# Antibody Recognition of a LuxR-Family Regulatory Domain

The target is a LuxR-family regulatory protein from unclassified Leifsonia; the sequence shown may be a single domain of it. Such proteins typically use a helix-turn-helix domain to bind DNA.

Target: MAPVLDSRLPTAEGKALLTLRELSVLDGLLDGCSTPQLAARFDVSVNTVKSHLGSIYRKLAVSNRAEAVKAALHHRLLTNKE

The binder is an antibody Fv, with heavy chain HC and light chain LC, each numbered sequentially.

Starting design: VH: QVQLVQSGAEVKKPGSSVKVSCKASGGTFSDLDISWVRQAPGQGLEWMGWINTELGILNYAQKFQGRVIITADESSNTAYMELNSLKSEDTAVYYCAKRGAVRTPTGRPEGSVALNIWGQGTMVTVSS VL: DIVLTQTPLSLPVSLGDQASISCRSSQSLLDVSGNNRLHWYLQKPGQSPKLLIYKASNRFSGVPDRFSGSGSGTDFTLKISRVEAEDLGVYFCSQNNPYPPITFGAGTKLELK

Folding the sequences together gives this model.
């Protein structure tokens, strides 16, 4: 059974929840993927990945990928089971 | 093409410390992303911790918390694992390993989710 | 911690046999991207582990097509269609769900009868 992903996540300021694509991009950051590698993974342009990153950073109230990954680990943003 | 080369075998007395190095070379990278895994003789694999210098990550397995120190020197592309207060049960081969690139079915490079580049291992023997 | 249970722990074969190894996870390994974070390694005596299969079913570069992985969620299988001498050794499954720790199965020793 494939779990239904719950994209609703706690955010610091009550911002909109991360989308499934944004969660997938964040997951790839944790895996150590570069922006071009993420673009290849999702078959999109590098600029599209950068747009997703900007949205993630805004929604998580962080400034860069390291902060985004730390927020994901701290708040357990990437799990849909437990 | 990335290779991980570890320091040589060590024989240690109980209560002492060991520091194993892991130098990354060959290929292009801008950070260190190294996990440490050990294997006691005849036993399975045990993850000890992970450092990623670009992401600012340093995580230790709970079993080793307080005894293990993982560090990195980006200028030399070398990661280190230090294990303190050694006991005979710490006798093991210690590996460093990293996630390297893989290629999608269309040939595009992609970050690997799996540890696909391993060092040769460092035997650490703890005996009185 | 996610527990991976491998069966069998020892698998005696004759060369040319088909071999099948099971790995069962205490939790689903399906991530938010729809990938199963289950990987298979072969460790030959005196060597480092070598990656065979990543994300349940993808053969790593240079791995012969006689190796295949399948499964999803909690149940995974590695198959070798025709065992060769170079395939002998210990097979480990491993998970790296986004959160530490990474864990490994206990291993399956593939050995000659």

All structures and binding outcomes here are computed, not measured.

The site combines helical segments (L23 to D31, R41, and R65 to L73) with loop residues C33 and R76 to K81. Its leucines offer greasy surface, D27 and D31 carry negative charge, and R41, R65, K70, R76 and K81 carry positive charge. Each design below is compared with the template, the best design so far.

## 1. HC G56E/HC P109L/LC S33F

G56E adds an acid in CDR-H2, P109L replaces a rigid residue in CDR-H3 with a flexible one, and S33F puts a large aromatic ring in place of a small polar residue in CDR-L1. The model settles on no single arrangement for the starting complex, so the old residues' contacts are unknown.

Model output for this design: impaired binding to the target. The template stays. The new complex is equally unresolved, and no contact explains the result.

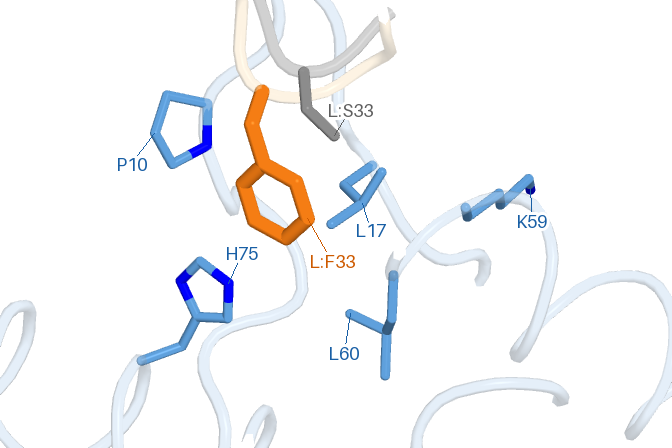
Close-up of LC S33F, with the old side chain gray, the new one orange and target residues P10, L17, K59, L60 and H75 blue; the old binder is laid onto the new pose. Here and below, any dashes link polar atoms that lie close in one sampled model; the description keeps to bonds found in a majority of the models.

## 2. HC R103E/LC P98Y

R103E reverses a charge in CDR-H3, while P98Y gives CDR-L3 an aromatic ring with a hydroxyl. The template's contacts at both positions remain unresolved.

Binding is evaluated computationally for the pair, which is predicted to hurt binding, so the template is kept. Again no reliable contacts emerge, and the two mutations cannot be judged separately.

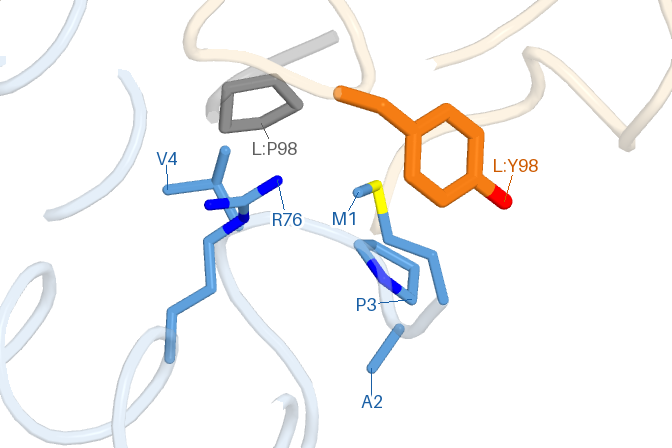
Close-up of LC P98Y with target residues M1, A2, P3, V4 and R76; the old binder is laid onto the new pose.

## 3. HC R99K/LC D31Y

R99K keeps a positive charge in CDR-H3 on a differently shaped side chain. D31Y, in CDR-L1, exchanges an acid for a neutral aromatic. What the old residues touch is still unknown.

Predicted affinity of this variant is similar to the template's, and the template is retained. Conserved charge at HC 99 may help explain the small effect, but the contacts are too uncertain to show it.

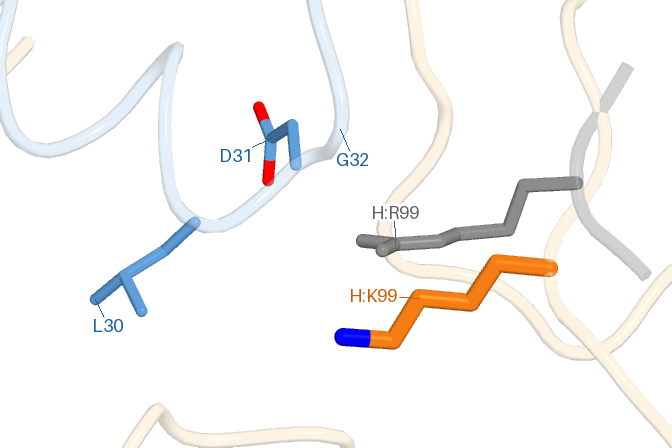
Close-up of HC R99K with target residues L30, D31 and G32.

## 4. HC L55K/LC S33N/LC N97H

L55K replaces a greasy CDR-H2 side chain with a charged one. S33N enlarges a polar residue in CDR-L1, and N97H brings an imidazole ring into CDR-L3. None of the old residues has an assigned contact.

A quick computational pass suggests that this design hurts binding. The template does not change. With no settled interface before or after, the loss cannot be traced to any one mutation.

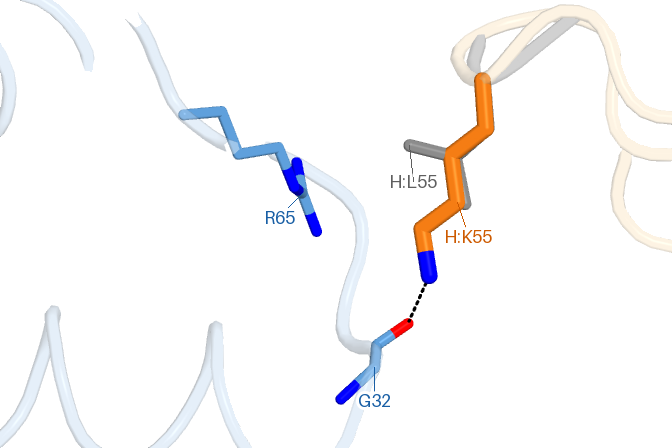
Close-up of HC L55K with target residues G32 and R65; the old binder is laid onto the new pose.

## 5. HC E110G/LC Y99F

E110G removes a charged side chain from CDR-H3 and adds backbone flexibility. Y99F, in CDR-L3, keeps the aromatic ring but drops its hydroxyl. The template still offers no dependable contacts here.

Model output for the pair: impaired binding, with the template left in place. Losing the tyrosine hydroxyl may matter, but E110G changes at the same time and the pose stays unclear.

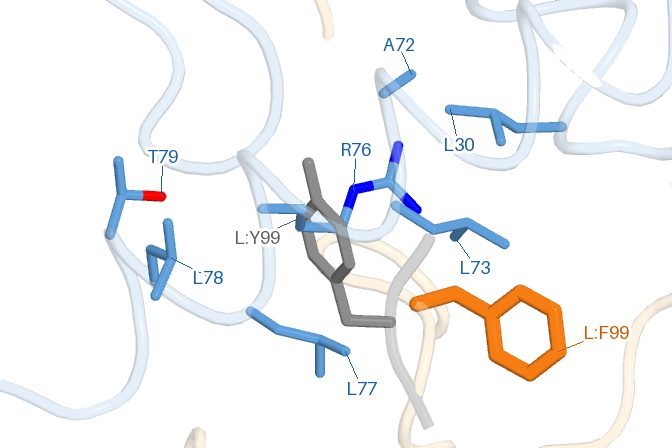
Close-up of LC Y99F with target residues L30, A72, L73, R76, L77, L78 and T79.

## 6. LC P98Y/LC I102Y

Both mutations place tyrosines in CDR-L3. P98Y returns, this time without R103E, and I102Y exchanges an aliphatic side chain for an aromatic one. The old contacts are unresolved.

Evaluated computationally, the pair is predicted to help binding and becomes the new template. Y98 now hydrogen-bonds to target D27 and packs against D27, L30 and L78; Y102 makes no steady contact. Tyrosine probably suits this spot because it combines a greasy ring with a polar hydroxyl, though I102Y is not tested alone.

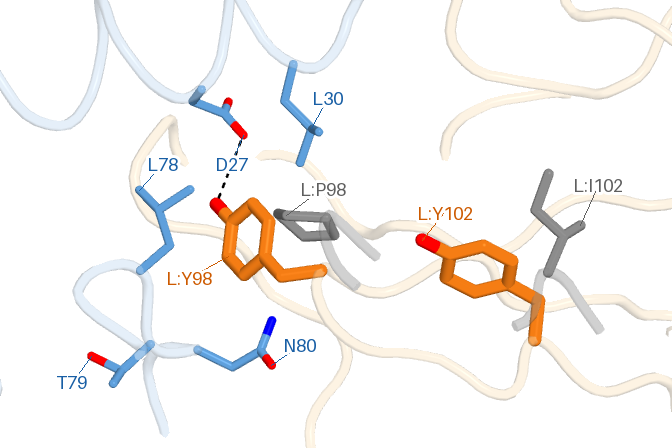
Close-up of LC P98Y/LC I102Y with target residues D27, L30, L78, T79 and N80.

## 7. HC E54D/LC R37Y

In the template, HC E54 in CDR-H2 only grazes target R65 and A66. LC R37 in CDR-L1 forms salt bridges with target D27 and D31. E54D shortens an acid; R37Y removes a positive charge.

Predicted affinity is far lower than the template's, and the template stands. The model no longer finds a dependable arrangement. Loss of the charge facing two target acids is a likely contributor, since tyrosine cannot form a salt bridge.

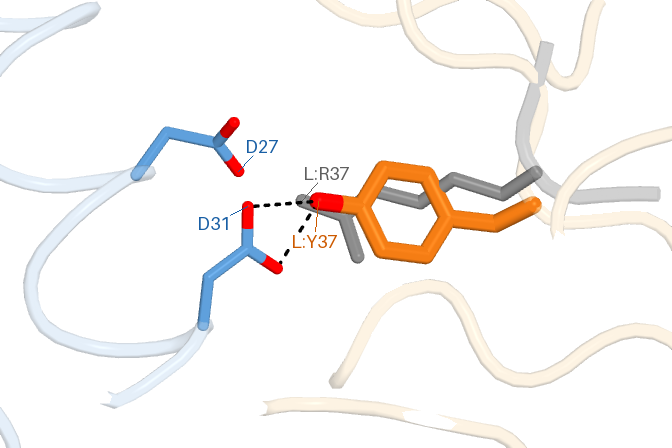
Close-up of LC R37Y with target residues D27 and D31.

## 8. LC L29V/LC S33D

Both positions lie in CDR-L1. L29 makes marginal contact with target N80, and S33 hydrogen-bonds to target D27. L29V trims a greasy side chain; S33D replaces a neutral hydroxyl with an acid.

A quick computational pass suggests that the pair hurts binding badly, so the template holds. No clear pose survives. An acid introduced beside target D27 would probably be repelled by it, though L29V may also contribute.

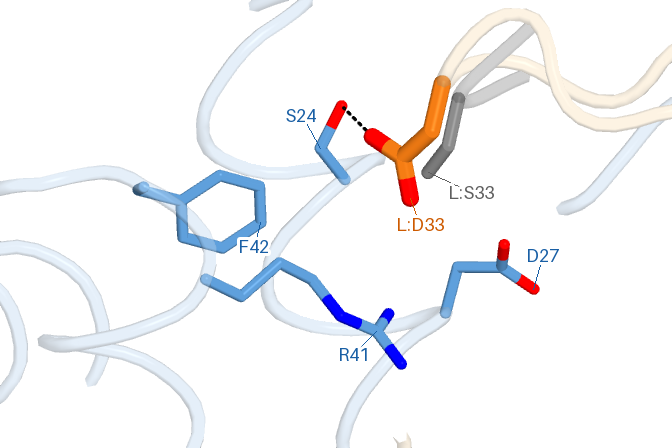
Close-up of LC S33D with target residues S24, D27, R41 and F42.

## 9. HC V113L/LC S28R/LC R37L

HC V113 in CDR-H3 packs against target D31. In CDR-L1, the S28 side chain hydrogen-bonds to the backbone of target K81, and R37 bridges target D27 and D31. The mutations enlarge an aliphatic residue, add a positive charge and remove another.

Model output for the trio: severely impaired binding. The template is unchanged, and the new pose is unresolved. Leucine at LC 37 cannot replace arginine's charge pairing, a plausible part of the loss.

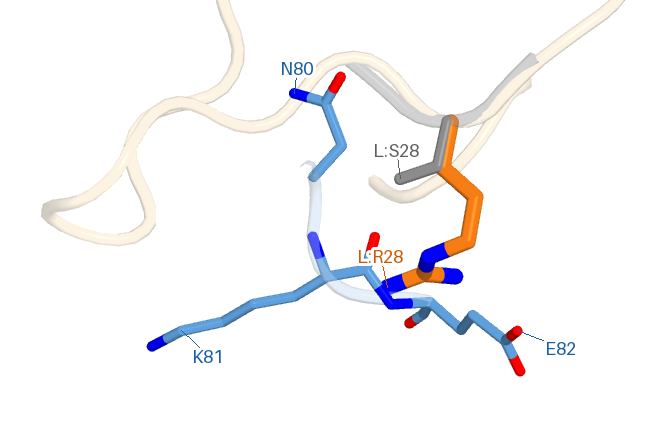
Close-up of LC S28R with target residues N80, K81 and E82; the variant is laid onto the earlier design's pose.

## 10. HC E54D/LC S28A/LC S33T

HC E54 still sits at the margin of target R65 and A66. LC S28 hydrogen-bonds to the backbone of target K81, and LC S33 to target D27. S28A deletes a hydroxyl; S33T keeps one and adds a methyl group.

Computed evaluation indicates that the trio hurts binding, and the template remains. D54 keeps the marginal contact, A28 makes none that lasts, and T33 packs on target L23 instead of bonding to D27. HC R108 gains a hydrogen bond to the backbone of target R41, but HC L55 loses its packing on A66. Alanine's missing hydroxyl may account for part of the decline.

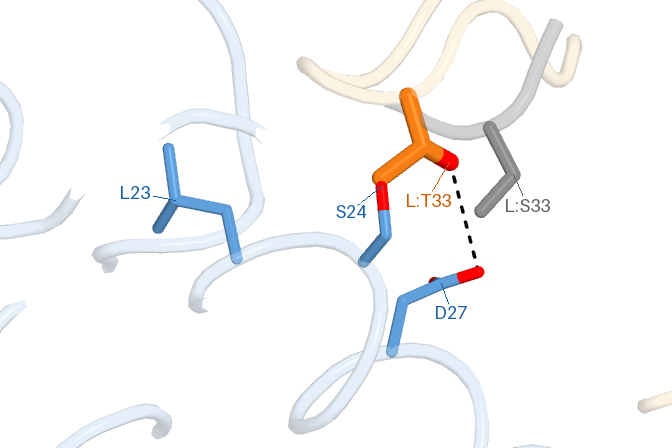
Close-up of LC S33T with target residues L23, S24 and D27.

## 11. HC E54Y/LC L30D/LC Y99Q

HC E54 brushes target R65 and A66. The backbone of LC L30 hydrogen-bonds to target N80 and K81, while its side chain packs on K81. LC Y99 packs against target L73, R76 and L78 and hydrogen-bonds to the L78 backbone. These residues become an aromatic, an acid and a non-aromatic amide, respectively.

Predicted affinity is far lower than the template's, which is not replaced. The interface is no longer resolved. Glutamine lacks the ring that covers target L73 and L78, a likely contributor among the three changes.

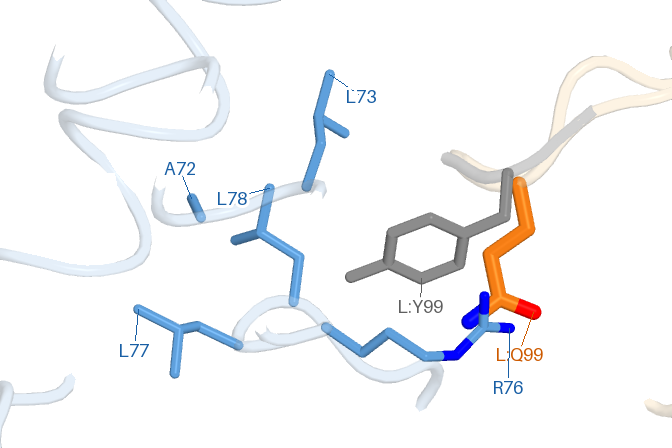
Close-up of LC Y99Q with target residues A72, L73, R76, L77 and L78; the variant is laid onto the earlier design's pose.

## 12. HC D31N/HC R103E/HC V113K

HC D31 in CDR-H1 and HC R103 in CDR-H3 have no steady target contact. HC V113 packs on target D31. D31N neutralizes an acid, R103E reverses a charge, and V113K adds a positive charge.

A quick computational pass suggests that this trio helps binding greatly, and it becomes the new template. K113 forms salt bridges with target D27 and D31, despite lying near the like charge of R41. HC R99 also bridges target D31, and HC L55 packs on L30. The hydrogen bond from LC S28 to K81 is lost. Lysine's charge suits the acidic pair, although the other two mutations may contribute.

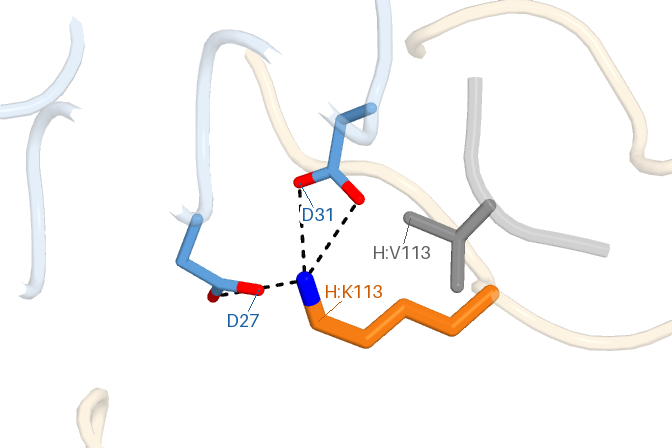
Close-up of HC V113K with target residues D27 and D31.

## 13. HC P109E/LC L30T/LC Y98H

HC P109 packs on target Q37, A40 and R41, and its backbone hydrogen-bonds to R41. LC L30 uses its backbone to reach target N80. LC Y98 hydrogen-bonds to D27 and packs on D27, L30 and L78. The replacements are an acid, a smaller polar residue and a smaller aromatic.

Model output for this design: severely impaired binding, with no change of template. The pose becomes unclear. Histidine has a smaller ring and no hydroxyl, so it may replace Y98 poorly; the other mutations remain possible causes.

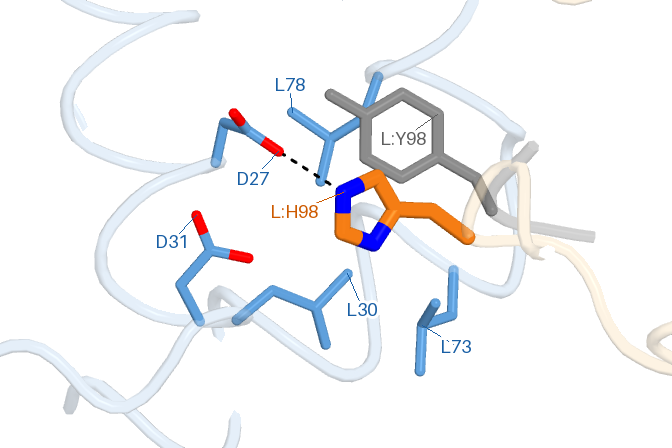
Close-up of LC Y98H with target residues D27, L30, D31, L73 and L78.

## 14. HC R99P/HC P109Y/LC S33T

HC R99 forms a salt bridge with target D31 and hydrogen-bonds to the L30 backbone. HC P109 covers target Q37, A40 and R41, and LC S33 hydrogen-bonds to D27. R99P removes a charge, P109Y adds an aromatic ring, and S33T adds a methyl group.

Evaluated computationally, the trio is predicted to hurt binding severely, so the template persists. The pose shifts: P99 has no steady contact, Y109 only skims Q37, and T33 packs on L23 and D27. HC K113 loses both salt bridges. Proline's inability to replace arginine's charge is one likely factor.

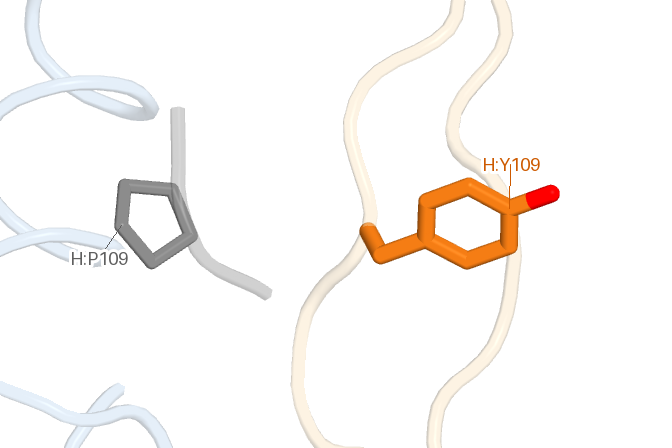
Close-up of HC P109Y, with no target residue close enough to be drawn; the old binder is laid onto the new pose.

## 15. HC F29S/HC G111P/LC N35D

HC F29 in CDR-H1 and LC N35 in CDR-L1 make no steady target contact, while HC G111 in CDR-H3 just reaches R41. F29S swaps an aromatic for a small polar residue, G111P adds a rigid side chain, and N35D introduces an acid.

Predicted affinity is higher than the template's, and this design replaces it. P111 packs on target D31 and R41, and K113 now packs on D31 and no longer crowds R41. Proline's added surface may help, but F29S and N35D are not isolated and still make no steady contact.

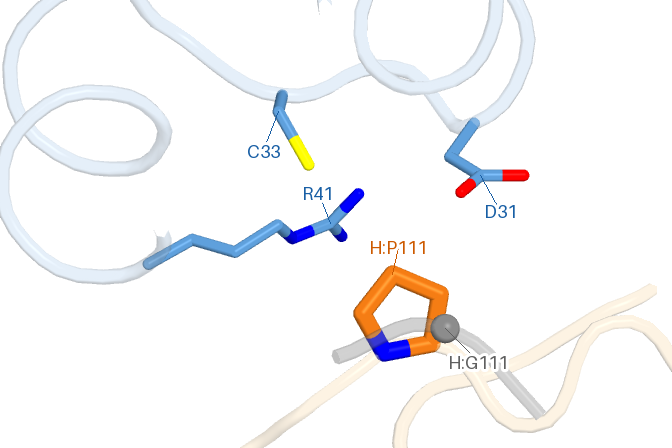
Close-up of HC G111P with target residues D31, C33 and R41.

## The final design and what the target wants

The last design is the overall best, with predicted binding far better than the start and a confidently modelled interface.

Final design: VH: QVQLVQSGAEVKKPGSSVKVSCKASGGTSSNLDISWVRQAPGQGLEWMGWINTELGILNYAQKFQGRVIITADESSNTAYMELNSLKSEDTAVYYCAKRGAVETPTGRPEPSKALNIWGQGTMVTVSS VL: DIVLTQTPLSLPVSLGDQASISCRSSQSLLDVSGDNRLHWYLQKPGQSPKLLIYKASNRFSGVPDRFSGSGSGTDFTLKISRVEAEDLGVYFCSQNNYYPPYTFGAGTKLELK

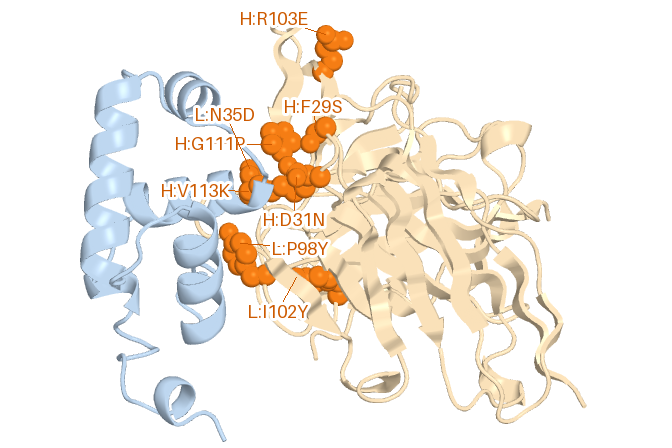
The whole final complex, with the target pale blue, the binder pale orange and the side chains that differ from the start shown as orange spheres.

The predictions favor positive charge facing target D27 and D31. HC R99, HC K113 and LC R37 fill this role; designs that remove charge at HC 99 or LC 37 fare far worse, always alongside other changes, while the one with R99K holds level.

In CDR-L3, the predictions favor tyrosine at LC 98 and 99, where a ring meets leucines and a hydroxyl finds polar partners. Y98 is not sufficient by itself, since P98Y also appears in a losing pair. Greasy side chains suit HC L55, against L30, A66 and V69, and LC V32, against L23 and L78.

LC S33 is best left as a small hydroxyl residue bonded to D27: phenylalanine, asparagine, aspartate and threonine all appear only in losing designs. Extra acids near D27 look risky. HC P111 adds useful packing beside D31 and R41. Because most mutations are tested together, these are preferences to test singly, not settled rules.